Mutations in a minibinder against a glutathione S-transferase domain-containing protein

A leucine on a helix of the target, near a tryptophan and two alanines, marks the site that a 63-residue minibinder is modelled to cover. The target is a glutathione S-transferase domain-containing protein from Alphaproteobacteria. Nothing here is measured: all structures and effects on binding are a model's predictions.

Target sequence: MIYRVLGSDEWAEALATGHYAGAPHDIADGFIHFSTIDTLAETLALHYPKRGGLRLLHVPVAAVDDKLKWEPARGGTLFPHLYDQLSVEHVARVDDLKLDDNEVHILPEDLRPDHMRRG

Starting binder sequence: MSLSFFSPAARRLLRFRREVFRGMKAKGFPPKEFVKVYDIFQPYSEEEVRRHPEMRALRAYLA

Folding the sequences together gives this model.
């Protein structure tokens, strides 16, 4: 599963047209930037600090793997880059990203770090 | 561009939502209405859709 953060208005336009072309920086780079579960919290902190009106898209890798490349980025870690528009039909789940009292985004419980030893 | 990743239940939901959106697009609904419908359908099963009167009315209107 890979993850994309976008504005609610961007998501509304994508639903109406059937596709998401990316934000201006994705268009400039030539691919849509995605996050992994391990990089999502950092993406929110670095690129969306204190921003409301955000949606989190869950995209199965298998739905987009024909145009997906894993390329080195920040810190030398491989990041998923989509060399196509994102079809809204390839989005498996959408969450509303709310801010807590400290203006930090609240991740869905199933995406939060497991602080207990895995059984 | 296959939907084979999705379960049979998820594929039925996707097909149903596709038909709803096709009807909304044909009737010129604004983008915000697509979000409202998407949020109502998202994470619902067929049983949950039957429980929501607004979804039954929308299905009938777009049929």
């Amino acid at each position: 599963m890979i993850y994309r953060v976008l504005g609610s208005d961007e998501w509304a336009e994508a639903l109406a047209t059937g596709h998401y072309a990316g934000a201006p920086h994705d268009i400039a780079d030539g691919f849509i930037h995605f996050s992994t579960i391990d990089t999502l919290a950092e993406t929110l902190a670095l690129h969306y600090p204190k921003r409301g009106g955000l949606r989190l898209l869950h995209v199965p890798v298998a739905a987009v793997d024909d145009k997906l490349k894993w390329e080195p980025a920040r810190g030398g870690t491989l990041f998923p880059h989509l060399y196509d528009q994102l079809s809204v039909e390839h989005v498996a789940r959408v969450d509303d990203l709310k801010l807590d009292d400290n203006e930090v985004h609240i991740l869905p419980e199933d995406l939060r770090p497991d602080h207990m030893r895995r059984g | 561009m296959s939907l084979s990743f999705f379960s049979p239940a998820a594929r039925r939901l996707l097909r149903f939502r596709r038909e709803v959106f096709r009807g909304m697009k044909a009737k010129g609904f604004p983008p915000k209405e697509f979000v409202k419908v998407y949020d109502i359908f998202q994470p619902y099963s067929e049983e949950e859709v039957r429980r929501h009167p607004e979804m039954r009315a929308l299905r009938a209107y777009l049929a």

In the starting model, binder helix 2 lies across target Ala12, Leu15 and Ala16, while the binder's N-terminal loop rests on target Pro60, His90 and Ala92. Salt bridges join binder Arg18 to target Glu89 and binder Asp39 to target Arg55. All mutations are in the binder, and each mutant is compared with the parent sequence, meaning the best design so far.

Ser2 to Leu, Phe5 to Met and Gln42 to Leu together give a large loss in predicted affinity. In the parent, Ser2 grazes target His90, Phe5 rests on target Pro60, and Gln42 hydrogen-bonds to the backbone of target Val94. The mutant cannot be placed reliably. A leucine side chain cannot make that bond, which may contribute, but the three effects are not separable.

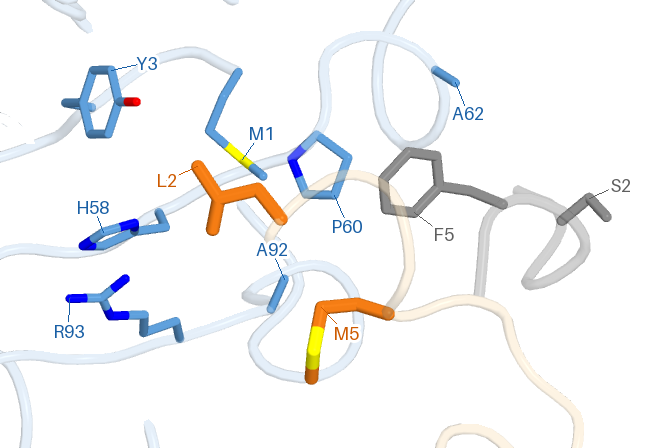
Ser2 to Leu and Phe5 to Met overlaid on the parent pose, with old side chains gray, new ones orange, and target residues including Pro60 and Ala92 blue. The close-ups each come from a single predicted structure, whose polar contacts are dashed; the discussion ignores those that don't recur across predictions.

Checked in silico, Phe6 to Leu with Phe34 to His looks like a major downgrade. In the parent, Phe6 lies against target His90 and Ala92, and Phe34, on helix 2, covers target Leu15 and Ala16. No dependable complex emerges for the mutant. The smaller leucine and the more polar histidine could each weaken packing.

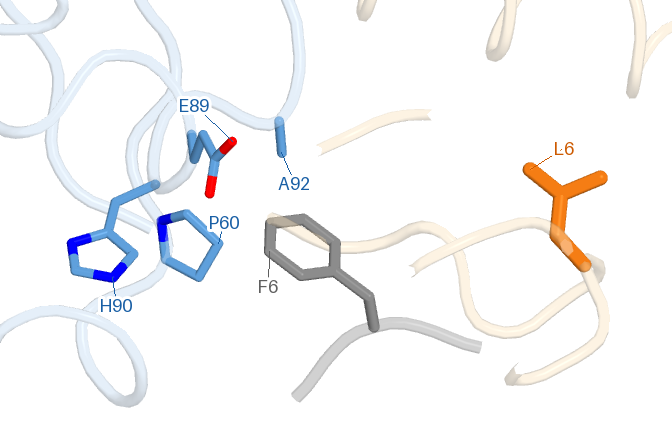
Phe6 to Leu overlaid on the parent pose, near target His90 and Ala92.

The mutant with Phe5 to Tyr and Val35 to Ile is expected to gain affinity, and it becomes the parent sequence. Tyr5 keeps target Pro60 and adds target Met1 and Ala92. On helix 2, the larger Ile35 retains target Ala12 and Leu15 and also reaches target Trp11 and Arg55. Both seem to fill more of the interface, though neither can be credited alone.

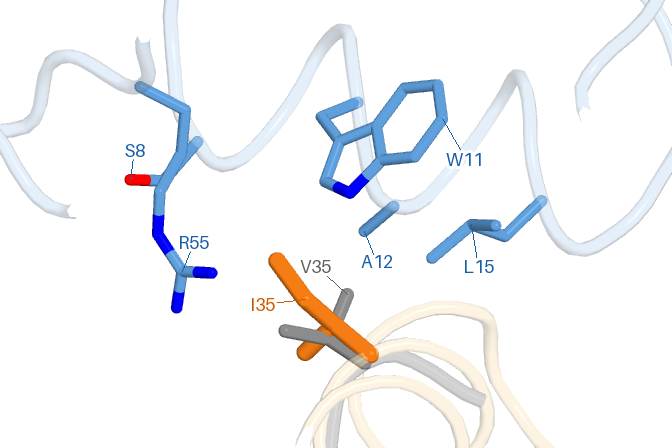
Val35 to Ile among target Trp11, Ala12, Leu15 and Arg55.

Relative to the parent sequence, Tyr38 to Phe makes the predicted interaction much weaker. The tyrosine, on helix 2, sits against target Trp11, Leu15 and Val94, and without its hydroxyl this binder has no reliable placement. That hydroxyl has no identified hydrogen bond to the target, so the contacts leave the loss unexplained.

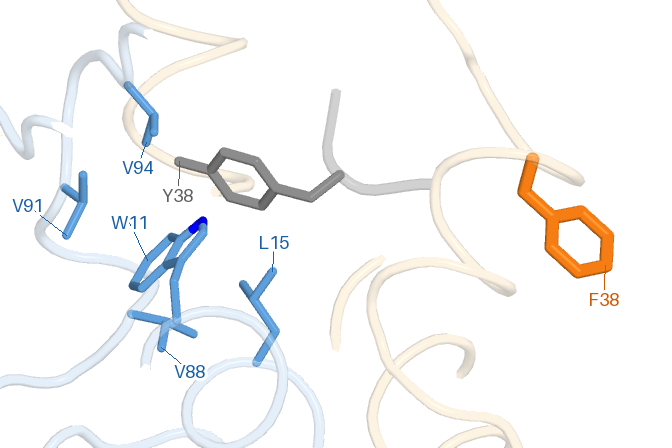
Tyr38 to Phe overlaid on the parent pose, near target Trp11, Leu15 and Val94.

After Ile35 to Leu and Tyr44 to Phe, the binder shows a large loss in computed affinity, and its position becomes uncertain. In the parent, Ile35 fits among target Trp11, Ala12, Leu15 and Arg55, whereas binder Tyr44, in a loop, has no lasting target contact. Leucine's different branching may disturb the fit in this sequence, or Tyr44 may support the binder's own structure.

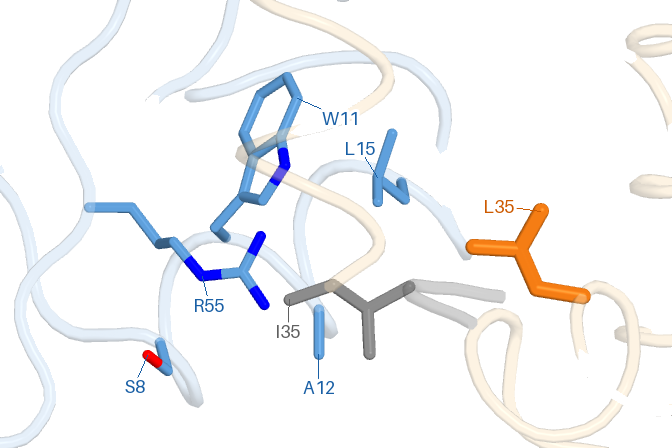
Ile35 to Leu overlaid on the parent pose, near target Ala12, Leu15 and Arg55.

Arg59 to Leu gives a large gain in predicted affinity and is carried forward. At this helix 4 position, neither side chain stays in touch with the target. Elsewhere, binder Leu14 comes to rest on target Glu89, and binder Tyr5 leaves target Ala92. These changes hardly explain the gain; an effect on the binder's fold is possible.

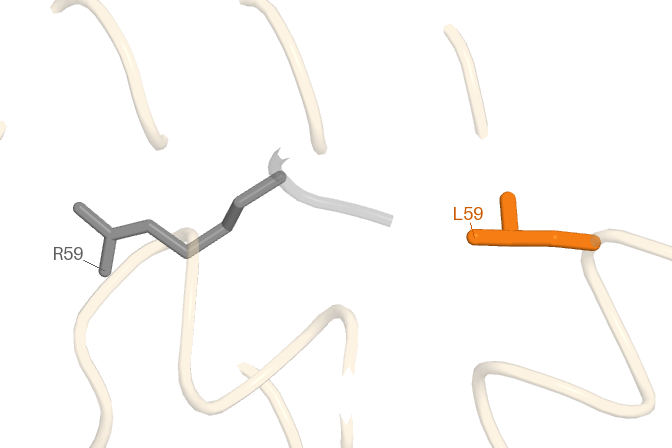
Arg59 to Leu, with the old binder overlaid on the new pose and no target residue nearby.

Evaluated computationally, the combination of Tyr5 to Phe, Arg18 to Lys and Phe34 to Trp looks like a severe downgrade, with no trustworthy binding arrangement. In the parent, Tyr5 meets target Pro60, Arg18 on helix 1 forms a salt bridge with target Glu89, and Phe34 covers target Leu15 and Ala16. Lysine may bridge less well, or tryptophan may be too bulky.

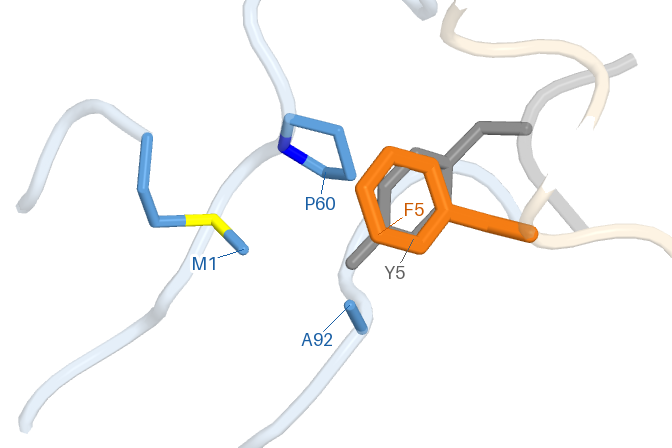
Tyr5 to Phe overlaid on the parent pose, near target Met1, Pro60 and Ala92.

The mutant with Ser2 to Glu and Leu14 to Lys is predicted to lose affinity. Glu2 meets target Pro60, whereas serine only skims target Ala62, Ala63 and His90, and Lys14 on helix 1 loses most of leucine's contact with target Glu89. The binder shifts: its Tyr5 gains target Ala63, His90 and a hydrogen bond to the Glu89 backbone, while its Phe6 leaves target His90 and Ala92. The new contacts apparently do not repay the lost packing.

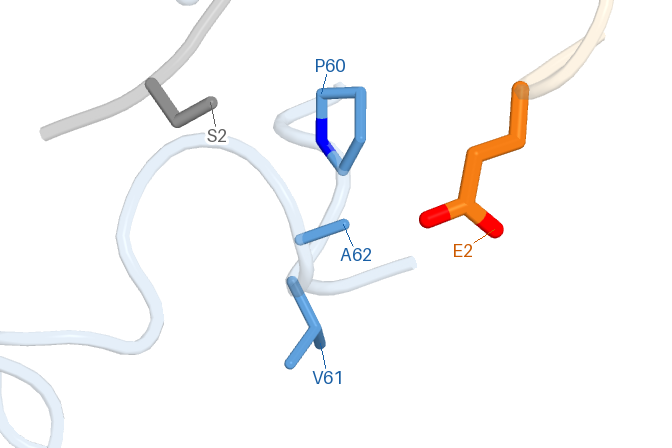
Ser2 to Glu near target Pro60 and Ala62, with the old binder overlaid on the new pose.

Compared with the parent sequence, Tyr5 to Arg makes the modelled interaction much weaker. Arginine lies on target Ala62 instead of Pro60, and neighboring binder Phe6 loses target His90 and Ala92. Aromatic rings pack well against proline, so a ring at position 5 may help hold this loop in place.

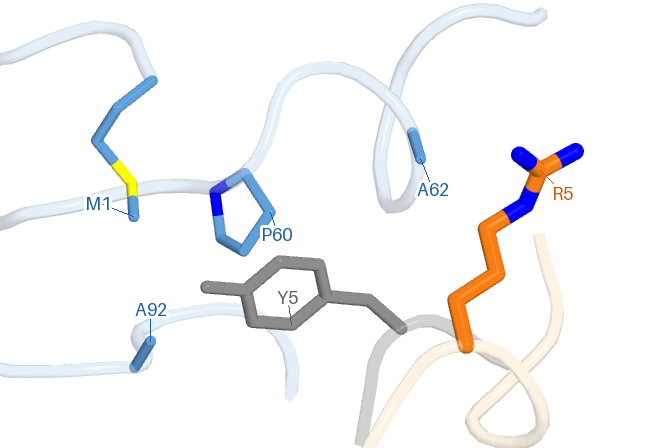
Tyr5 to Arg near target Pro60, Ala62 and Ala92.

After Met1 to Phe and Ile35 to Tyr, expected affinity falls sharply, and the model finds no convincing complex. Binder Met1 has no persistent target contact in the parent, but Ile35 is surrounded by target Ser8, Trp11, Ala12, Leu15 and Arg55. Tyrosine may overfill that space, although its effect is not isolated.

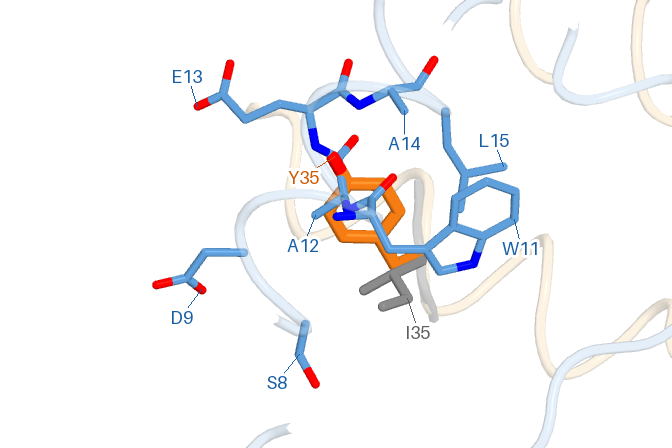
Ile35 to Tyr overlaid on the parent pose, near target Ser8, Trp11, Ala12 and Leu15.

Leu14 to Tyr with Pro31 to Ser gives a large predicted loss. Tyr14 only brushes target Glu89 and Val91, whereas leucine rests against Glu89. On helix 2, Ser31 keeps proline's contacts with target Ala12 and Glu13 and adds a hydrogen bond to Glu13, but loses target Ala16. That bond seems insufficient to offset the poorer packing.

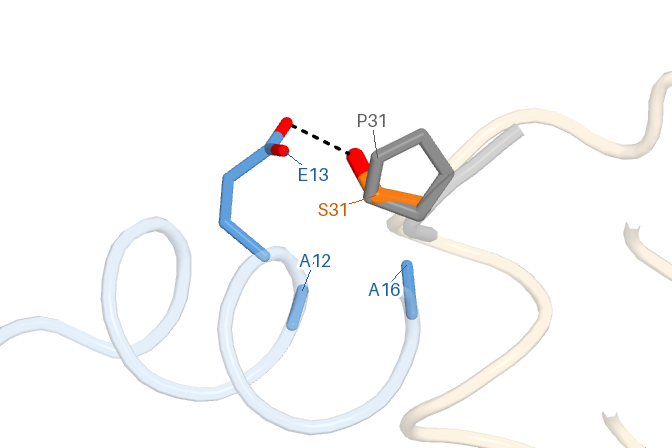
Pro31 to Ser beside target Ala12, Glu13 and Ala16.

In silico, Phe34 to Arg looks like a major downgrade. The ring covering target Leu15 and Ala16 is gone, and the binder cannot be positioned with confidence. A charged side chain probably suits this nonpolar patch poorly.

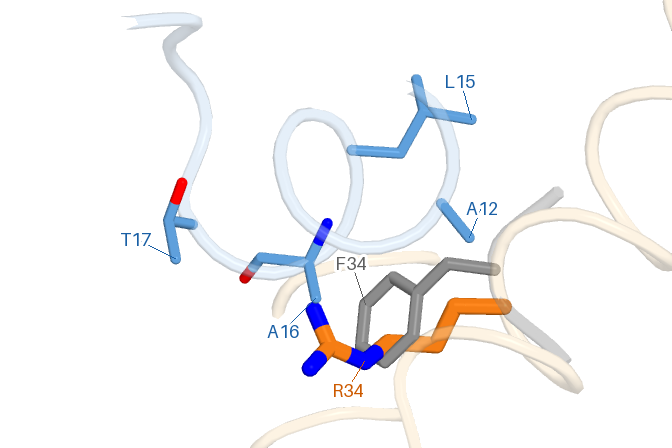
Phe34 to Arg overlaid on the parent pose, near target Leu15 and Ala16.

The mutant with Arg17 to Lys and Ile35 to Val is expected to lose much affinity. Lys17, on helix 1, gives up faint contacts with target Val88 and Glu89, and the shorter Val35 no longer reaches target Ser8 or Arg55. Binder Phe6 also leaves target His90 and Ala92, and binder Phe21 leaves target Leu15, suggesting a general loosening.

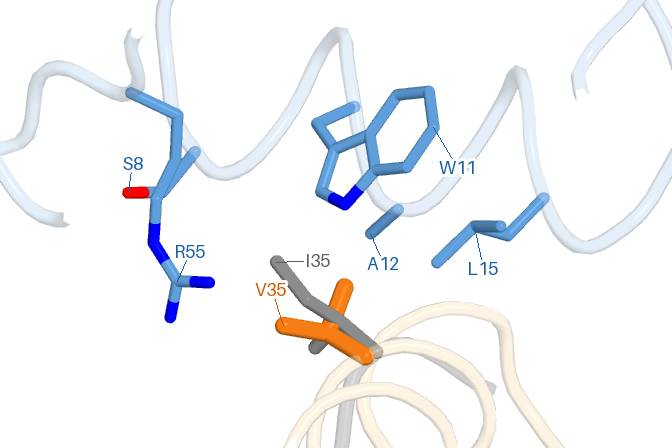
Ile35 to Val among target Ser8, Trp11, Leu15 and Arg55.

Relative to the parent sequence, Ile35 to Leu, Tyr38 to Phe and Pro43 to Lys make the predicted interaction stronger, and all are carried forward. Leu35 keeps target Ala12, Leu15 and Arg55 but drops Ser8 and Trp11. Phe38 keeps tyrosine's contacts, position 43 has no lasting contact before or after, and binder Tyr5 regains target Met1. These contacts do not explain the gain. Leu35 and Phe38 each appear in an earlier losing mutant, so context seems to matter: they may fit together, depend on binder Leu59, or benefit from removing a proline from helix 2.

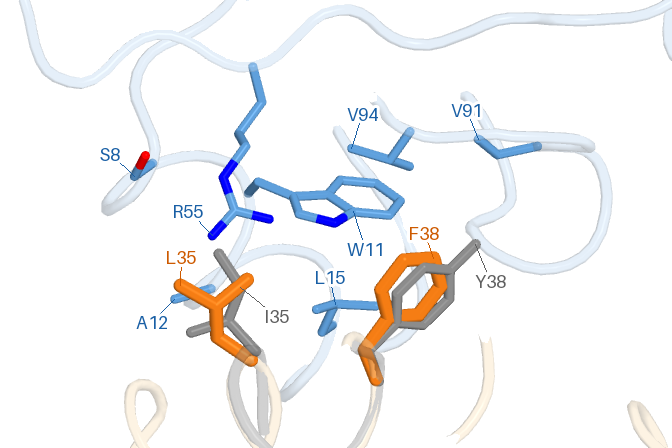
Ile35 to Leu and Tyr38 to Phe near target Trp11, Leu15, Arg55 and Val94.

After Met1 to Leu, Phe38 to Met and Gln42 to Ile, the binder shows a large loss in modelled affinity. Leu1 loses target His90, Met38 keeps only target Leu15, and Ile42 touches target Val94 without glutamine's hydrogen bond. Binder Leu35 trades target Leu15 for Trp11, and binder Tyr5 leaves target Met1. The sparser contacts around target Val94 plausibly contribute.

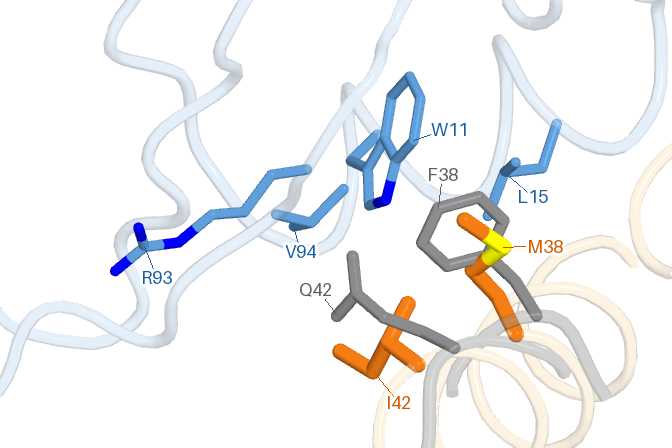
Phe38 to Met and Gln42 to Ile near target Trp11, Leu15 and Val94.

Phe21 to Tyr, Lys32 to Tyr and Phe34 to Ala give a large predicted loss and an uncertain placement. In the parent, both phenylalanines press on target Leu15, while Lys32 only grazes target Ala12. Removing the ring at position 34 is a likely cause, though not an isolated one.

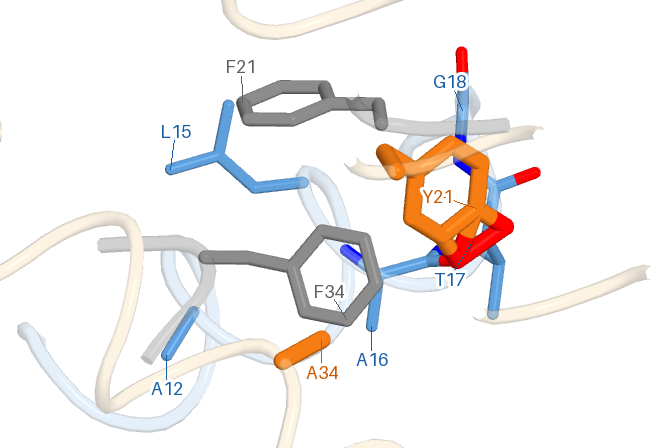
Phe21 to Tyr and Phe34 to Ala near target Leu15 and Ala16.

Checked in silico, Lys25 to Ala looks like a wash, and the parent sequence is kept. This helix 1 lysine makes only glancing contact with target Ala16 and Thr17. Alanine loses that contact at no evident cost, suggesting that it contributes little.

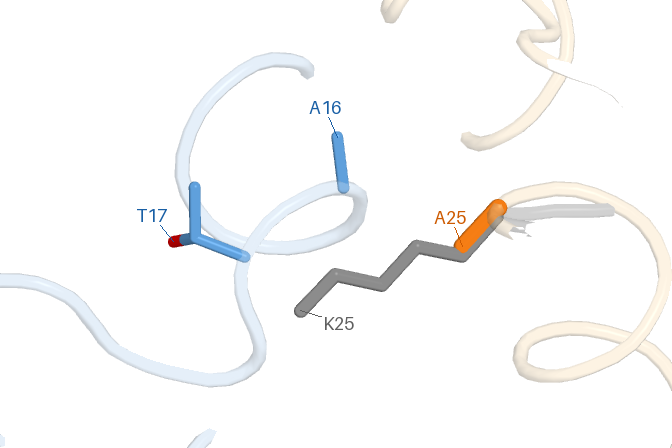
Lys25 to Ala near target Ala16 and Thr17.

The mutant with Leu14 to Asn, Pro31 to Ile and Phe38 to Met is predicted to lose much affinity. Asn14 scarcely reaches target Glu89, Ile31 loses target Ala16, and Met38 loses target Trp11 and Val94. Binder Leu35 trades target Leu15 and Arg55 for Ser8 and Trp11, and binder Met1 leaves target His90. Added packing of binder Arg18 against target Glu89 apparently cannot compensate.

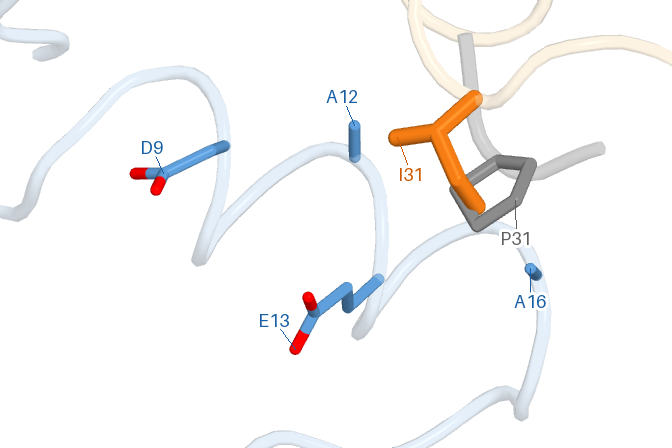
Pro31 to Ile near target Ala12, Glu13 and Ala16.

Against the parent sequence, Phe38 to Met alone makes the computed interaction weaker. Methionine keeps target Leu15 but loses Trp11 and Val94, suggesting that a broad ring spans these residues better than a flexible chain. The larger losses in the combined Met38 mutants probably owe something to their other mutations.

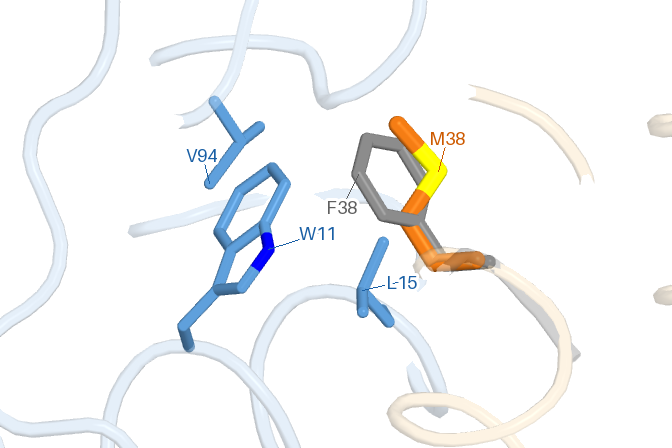
Phe38 to Met near target Trp11, Leu15 and Val94.

The best design overall carries Phe5 to Tyr, Val35 to Leu, Tyr38 to Phe, Pro43 to Lys and Arg59 to Leu. Its interface is modelled with confidence, and it is predicted to bind far better than the start.

Final binder sequence: MSLSYFSPAARRLLRFRREVFRGMKAKGFPPKEFLKVFDIFQKYSEEEVRRHPEMRALLAYLA

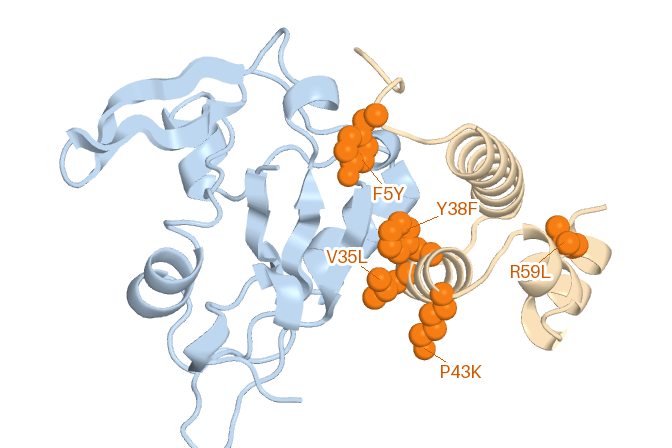
The final complex, with the target pale blue, the binder pale orange, and side chains that differ from the start as orange spheres.

The predictions favor nonpolar cover around target Leu15: binder Phe21 and Phe34, isoleucine or leucine at 35, and an aromatic ring at 38, with the last two choices depending on the surrounding sequence. They also favor rings at binder positions 5 and 6, against target Pro60, His90 and Ala92, and leucine at 59, outside the interface. The best model retains binder Leu14 and Pro31, salt bridges from binder Arg18 and Asp39 to target Glu89 and Arg55, and the hydrogen bond from binder Gln42 to the target Val94 backbone, although none of these is tested alone. The predictions disfavor arginine at 5 or 34 and methionine at 38 and, less certainly, valine or tyrosine at 35.